# Nanobody design against a polymerase beta nucleotidyltransferase domain

The target is a polymerase beta nucleotidyltransferase domain-containing protein from Candidatus Wolfebacteria.

Target sequence: MDEALIILFGSRAKGTARESSDFDVAVLKDHPIDYFGSEFGDMLRFMSEKFHMPYDRIDLVDLFDASPLLWHEAATHGKLLQGIEGQFVGFKIRAWKRFMGAQKLYRMRFTHLAEKMKTFT

Starting nanobody, numbered sequentially rather than by an antibody scheme: QVQLVESGGGLVQAGGSLRLSCAASGRTFSIEKMGWFRQAPGKERESVAAINWSDGSTHYADSVKGRFTISRDNSKNTVYLQMNSLKPEDTAVYYCAAESKDGGNRPSERFYWGQGTQVTVSS

Predicted complex (target, then binder):
Amino acid sequence: MDEALIILFGSRAKGTARESSDFDVAVLKDHPIDYFGSEFGDMLRFMSEKFHMPYDRIDLVDLFDASPLLWHEAATHGKLLQGIEGQFVGFKIRAWKRFMGAQKLYRMRFTHLAEKMKTFT
Amino acid sequence: QVQLVESGGGLVQAGGSLRLSCAASGRTFSIEKMGWFRQAPGKERESVAAINWSDGSTHYADSVKGRFTISRDNSKNTVYLQMNSLKPEDTAVYYCAAESKDGGNRPSERFYWGQGTQVTVSS
């Protein structure tokens, strides 16, 4: 994954935003955001200038090492702002797989724990 | 909660030196990286220097290499910026910044700013 995906998500992507709402913007790169280089500031400038988002109301979210739940939130109603459409489709498929896998593991762990608790009583 | 408190700013003649300090405080704070940014009037905030907390490696903007030195005191969660051979173009508000090792996926949860300290270099 050599190119960034920039995804609008949250209330503004769902159409439930108020005028005062933040802009939830997820970024997926092949590395975590570099806060001490130029990368972080360049991304904020890009979004402010190209999409006319108020600079101080951009809520940036780094997806690089993010949880399946956070990937799912960005994928479900997310709108691609920047990046290759095919890679965005691939991201949504991976997000769905990660989310379903996490739910399966949660249910398996709960069931296993519940069975163990019965043997101790 | 993390608080970053800068000190050491002031007015100095060109060619002079200043030493900035920034202490990070908070109940549970694991530092990934600390550093300094600056913002001159009418300009965007820019990175000046940074130090990785794990191995002490440093990075500098080209405009300050050889003149500025960043250092740390792990026991005090404090970073220093020694600024030598100061030029009028170094005039700016200098901001301390820190990245938490245990921060979340949002800048507001991971990356913190100080209040800034004014550095003015007269010709």

All structures and outcomes here come from computational prediction, and none has been tested experimentally.

Design 1. S54R, in CDR2, is predicted to destabilize the complex severely relative to the starting nanobody, which serves as the reference. S54 has no consistent contact with the target, yet with a long, positive arginine there the model cannot place the binder reliably. The contacts do not explain this.

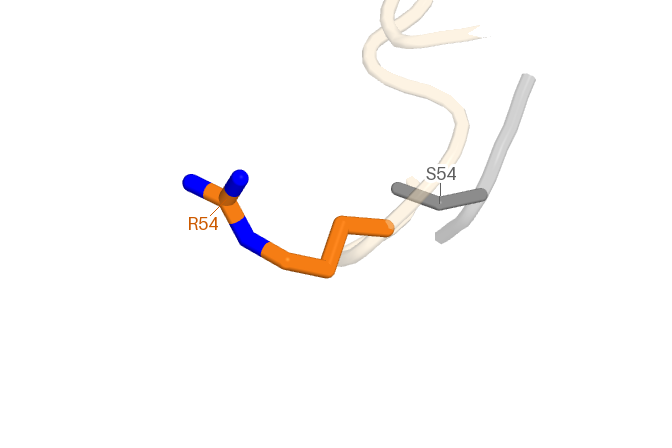
S54R, with no target residue near enough to draw; close-ups show old side chains in gray, new ones in orange and target residues in blue. Throughout, dashed lines are the polar contacts of just the one model drawn; a bond that most other predictions lack is treated as absent in the text.

Design 2. G35E in CDR1 with R110K/F111L in CDR3 underperforms badly in silico. In the reference, G35 grazes target F36, R110 lies against target Y35, and F111 packs against both rings. No dependable binding mode remains. A charge beside these aromatics and the removal of the binder's own ring are both plausible causes.

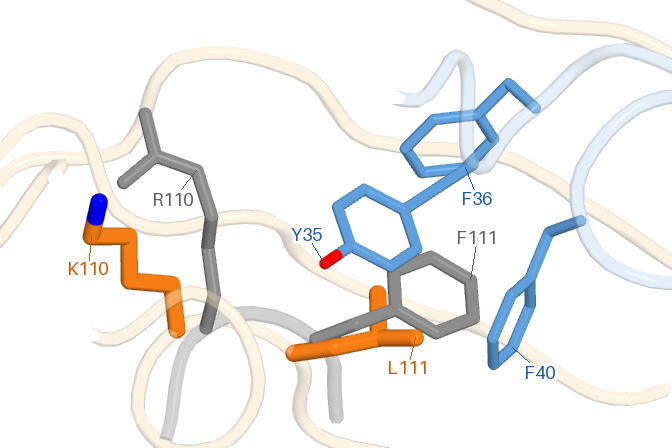
R110K/F111L overlaid on the reference pose, with target Y35, F36 and F40.

Design 3. E32K, a charge reversal in CDR1, gives a large predicted loss. Neither side chain holds a steady target contact, but the binder shifts. Its K33 gains a salt bridge to target D34 and its P107 meets target D59, while its N105 loses hydrogen bonds to target D62 and packing against target A66. The new contacts appear not to compensate.

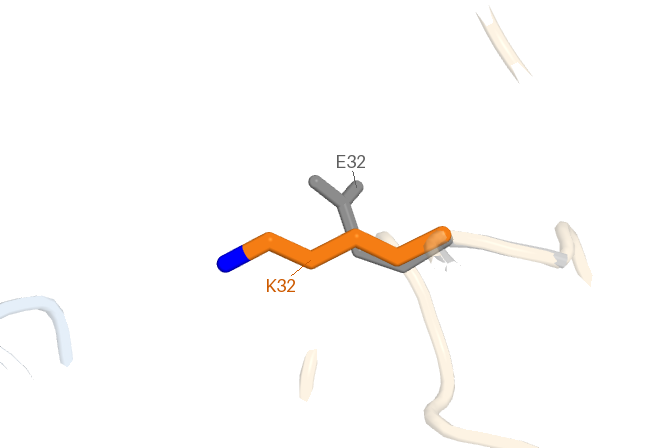
E32K with the reference binder overlaid on the new pose, and no target residue near enough to draw.

Design 4. With N105L in CDR3, the nanobody is far less likely to bind, by the model. N105 hydrogen-bonds to the backbone of target D62 through both its main chain and its side chain, and rests against target A66 and L70. Leucine has no polar group to supply the side-chain bond, which may be why the model finds no convincing pose.

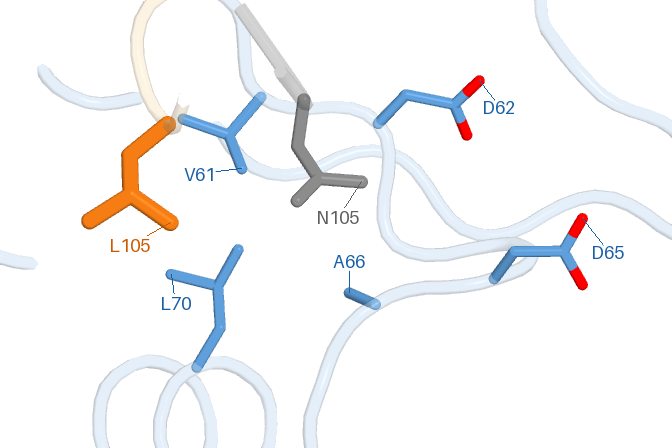
N105L overlaid on the reference pose, with target V61, D62, D65, A66 and L70.

Design 5. Predicted affinity decreases sharply with E99I/P107K/R110W, all in CDR3. All three original residues touch target Y35, and P107 also fits against target F40 and L60. The variant has no reliable placement. Lysine seems ill suited to that hydrophobic patch, although the other two changes could matter as much.

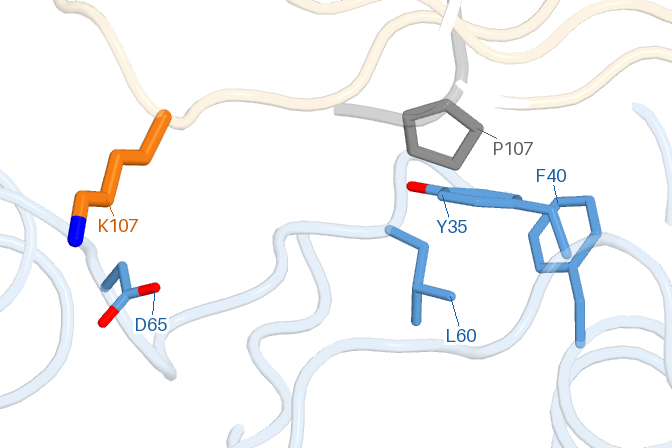
P107K overlaid on the reference pose, with target Y35, F40, L60 and D65.

Design 6. P107A/E109T/F111I, also in CDR3, outperforms the reference in silico and replaces it. The binder adopts a new pose. Position 107 leaves the hydrophobic patch and hydrogen-bonds through its backbone to target S67; alanine, unlike proline, has a backbone NH to donate. Where E109 had no steady partner, T109 bonds to target Y35 through its backbone and to target D65, an acid that would tend to repel glutamate. I111 keeps target Y35 and exchanges target F36 for F40. Elsewhere, binder N105 releases target D62, binder K33 pairs with target D34, and binder E32 and E99 approach the like charges of target D65 and D34, respectively. No single change can be given the credit.

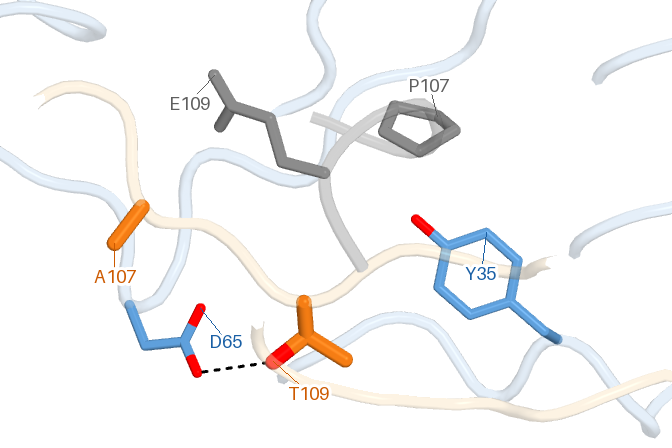
P107A/E109T with the reference binder overlaid on the new pose, beside target Y35 and D65.

Design 7. S108G, in CDR3, is predicted to stabilize the complex and is carried forward. Serine packs against target A66, whereas glycine only brushes target V61, D62, A66 and L70. The benefit probably comes from letting the loop settle: binder T109 gains a backbone-to-backbone hydrogen bond with target D62 and packing against target Y35, and binder R110 meets target V61. Target D65 loses its bond to binder T109 but is also relieved of the nearby negative charge of binder E32.

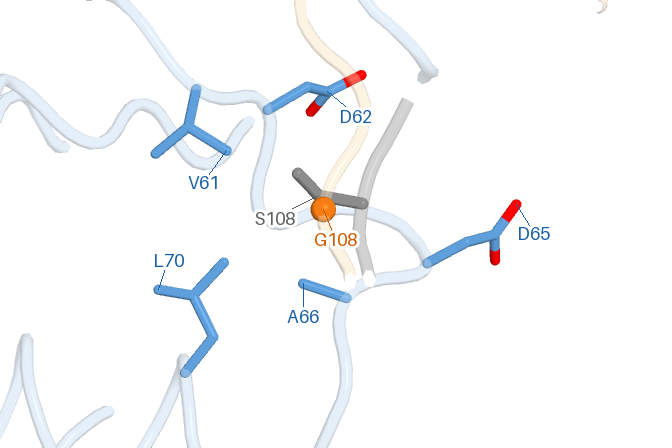
S108G among target V61, D62, D65, A66 and L70.

Design 8. K33D/G35P in CDR1 with E99D/I111M in CDR3 brings a steep predicted loss. In the reference, K33 forms a salt bridge with target D34, K33 and G35 touch target F36, and E99 and I111 pack against target Y35. The model now finds no trustworthy pose. Aspartate at 33 would turn attraction into repulsion and proline could distort the backbone, but neither effect is isolated.

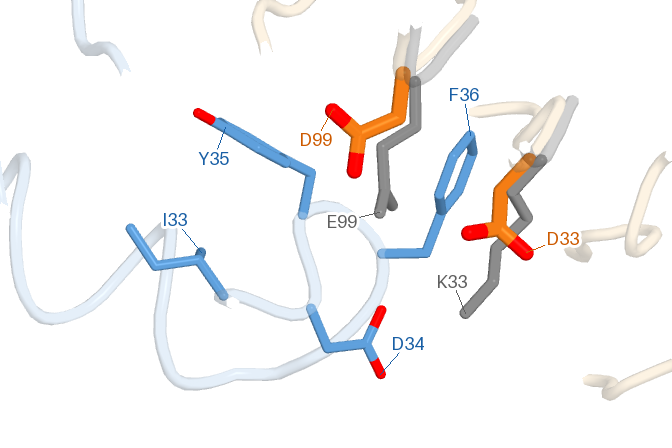
K33D/E99D overlaid on the reference pose, with target I33, D34, Y35 and F36.

Design 9. G35L in CDR1 with A97G/R106F/R110A in CDR3 makes binding much less likely, by the model, and leaves the pose uncertain. The changes remove two salt bridges, from binder R106 to target E73 and from binder R110 to target D59. They also alter positions 35 and 97, both beside target F36. Any of these could contribute.

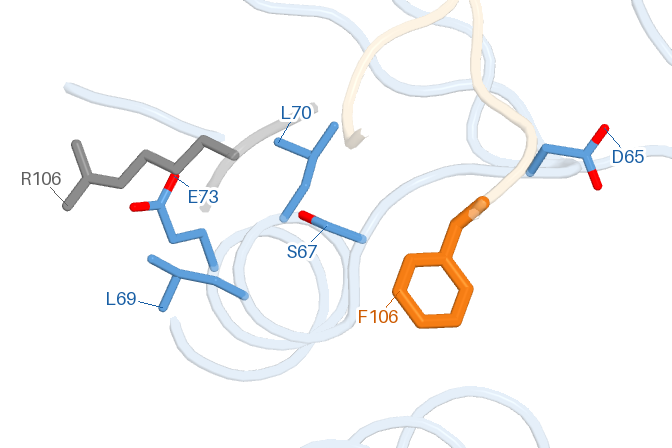
R106F overlaid on the reference pose, with target D65, S67, L69, L70 and E73.

Design 10. R110W alone, in CDR3, causes a large decrease in predicted affinity. Tryptophan keeps arginine's packing against target V61 and adds target L70, but cannot form the salt bridge to target D59. Binder R106 also loses its bridge to target E73. Extra hydrophobic contact seems a poor exchange for these charge pairs.

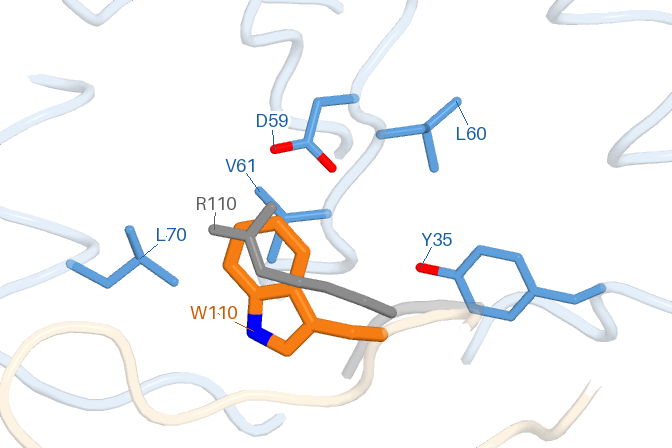
R110W with target Y35, D59, L60, V61 and L70.

Design 11. K33R in CDR1 with A107E/R110H/I111L in CDR3 falls far below the reference in silico. R33 preserves lysine's contacts, and L111 adds target F36 to those of isoleucine. However, H110 offers target D59 a hydrogen bond in place of a salt bridge, E107 loses alanine's backbone bonds to target S67, and binder N105 lets go of target S67 and L69. Weaker polar anchoring of the loop is a likely explanation.

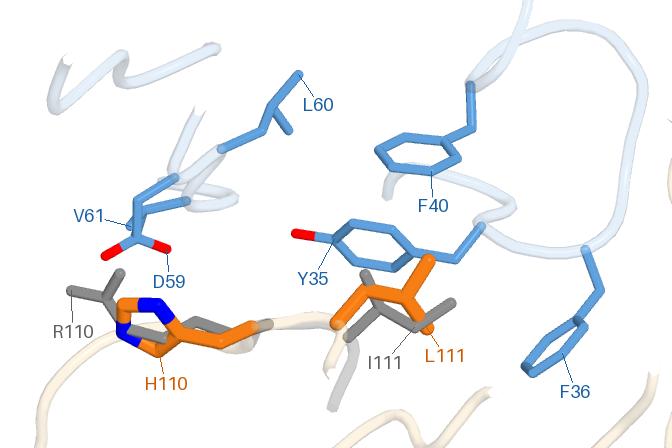
R110H/I111L with target Y35, F36, F40, D59, L60 and V61.

Design 12. E32K/S57D/S100A/N105L, spanning all three CDRs, yields a predicted gain and becomes the reference. K32 forms a salt bridge with target D65, which also gains contacts from binder K101 and T109, although T109 loses its packing against target Y35. Positions 57 and 100 have no steady target contact before or after. L105 gives up asparagine's packing against target L69 but keeps the backbone bond to target S67. E32K and N105L each gave a large predicted loss in the starting nanobody. The new pose probably makes the difference, since lysine now has an acidic partner and position 105 no longer bonds through its side chain. Their individual contributions remain unknown.

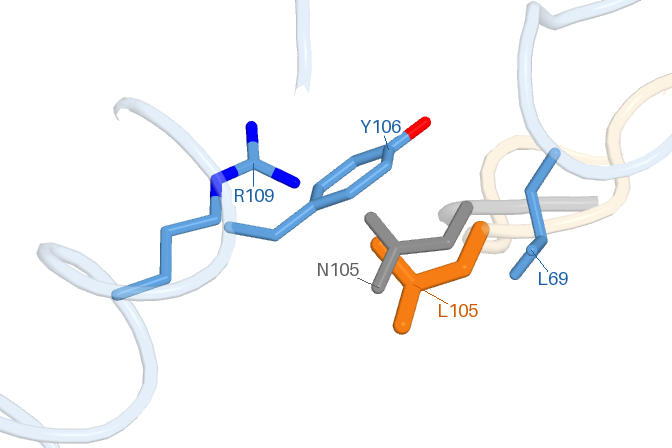
Binder N105L with target L69, Y106 and R109.

Design 13. M34V in CDR1 with E99I/R110L in CDR3 is predicted to be strongly destabilizing, with no well-defined pose. M34 only skims target F36, and R110 lies against target V61. E99, despite its proximity to target D34, packs against target Y35 and hydrogen-bonds to its backbone. Isoleucine cannot make that bond, which is one possible cost among the three changes.

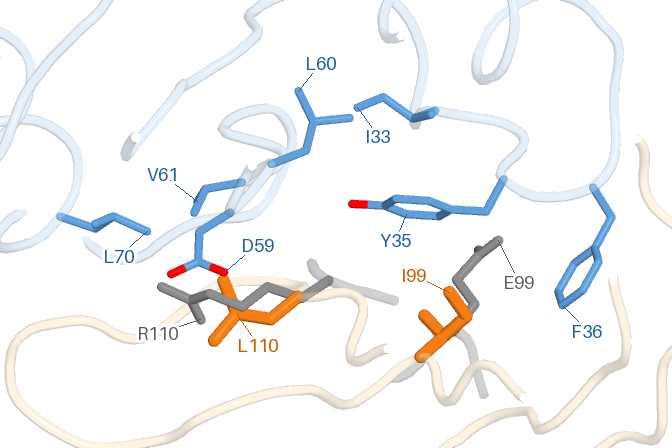
E99I/R110L with target I33, Y35, F36, D59, L60, V61 and L70.

Design 14. For L105Y/A107Y/T109R in CDR3, predicted affinity decreases greatly. Y105 adds packing against target L69, and both R109 and binder K101 form salt bridges with target D65. Binder K32, however, loses its bridge to that acid, Y107 merely rests against target S67 without alanine's backbone bonds, and binder E99 loses its bond to target Y35. The bulkier residues may displace more useful interactions than they add.

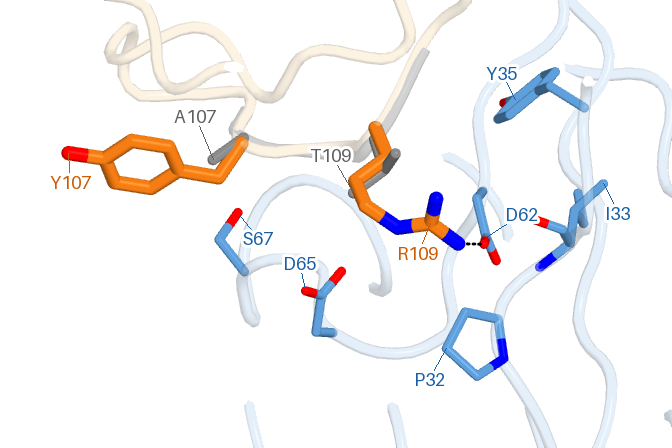
A107Y/T109R with target P32, I33, Y35, D62, D65 and S67.

Design 15. G35L alone, in CDR1, underperforms in silico. Leucine packs against target Y35 and F36, where glycine made only glancing contact with the latter. Target F36 gains contact with binder S47 and H59 but loses binder K33 and F37, and the salt bridge from binder K33 to target D34 breaks. Glycine appears to leave room for the target's ring, consistent with the predicted loss in every design that replaces it.

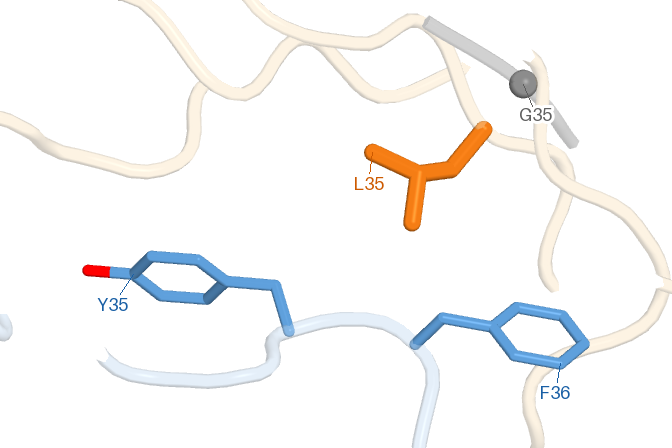
G35L beside target Y35 and F36.

Design 16. K101R, in CDR3, leaves predicted affinity essentially unchanged, and the reference stays. Both side chains pack against target D65 and hydrogen-bond to its backbone. Arginine adds a salt bridge, perhaps of little value because binder K32 already pairs with that acid.

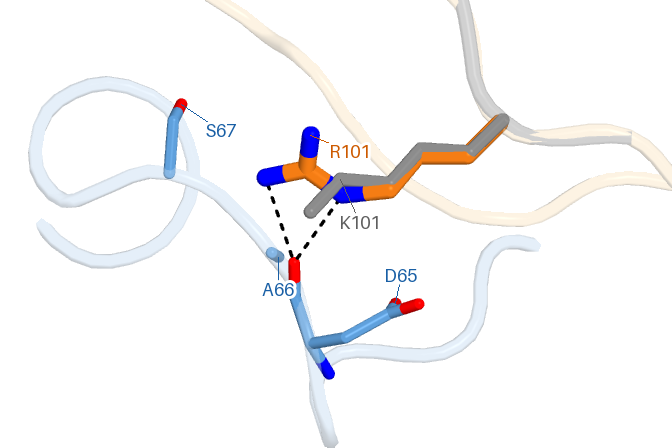
K101R with target D65, A66 and S67.

The best design overall is design 12, carrying E32K/S57D/S100A/N105L/P107A/S108G/E109T/F111I. It far outperforms the starting nanobody in silico, and the model is confident in its interface.

Final sequence: QVQLVESGGGLVQAGGSLRLSCAASGRTFSIKKMGWFRQAPGKERESVAAINWSDGDTHYADSVKGRFTISRDNSKNTVYLQMNSLKPEDTAVYYCAAEAKDGGLRAGTRIYWGQGTQVTVSS

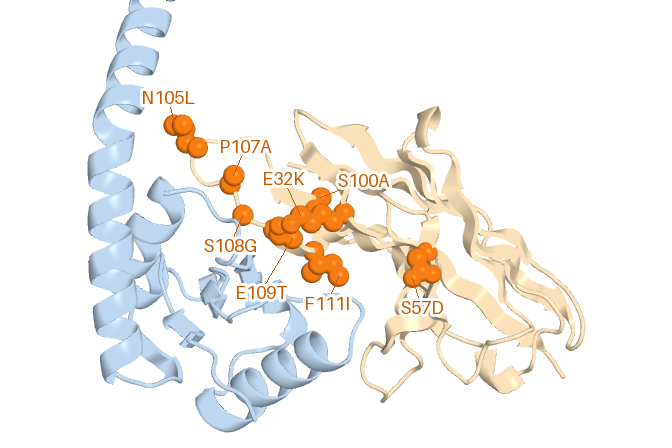
The final complex, with the target in pale blue, the binder in pale orange and the side chains that differ from the start as orange spheres.

Against this target, the predictions favor a roomy, largely hydrophobic seat for three aromatic residues. Target F36 rests against binder K33, F37, A50 and A97, with glycine at binder position 35 leaving it space and binder S47 bonding to its backbone. Target Y35 packs against binder E99 and I111, and target F40 against binder I111 and W113.

They also favor compact residues at binder positions 107 to 109. Alanine, glycine and threonine there accompany backbone hydrogen bonds to target S67, D62 and Y35. Around this core, complementary charges pair binder K32 with target D65, K33 with target D34, R106 with target E73, and framework E44 with target R45. Lysine and arginine fare about equally at binder position 101. Arginine is the favored choice at 110, against target V61: every design replacing it gives a predicted loss, though only tryptophan is tested alone.

The predictions argue against filling binder position 35, crowding positions 107 to 109, trading charged anchors for hydrophobic bulk, or placing arginine at 54. They also show that a change should be judged in the pose it will occupy, since one that is costly in one pose can belong to a better design in another.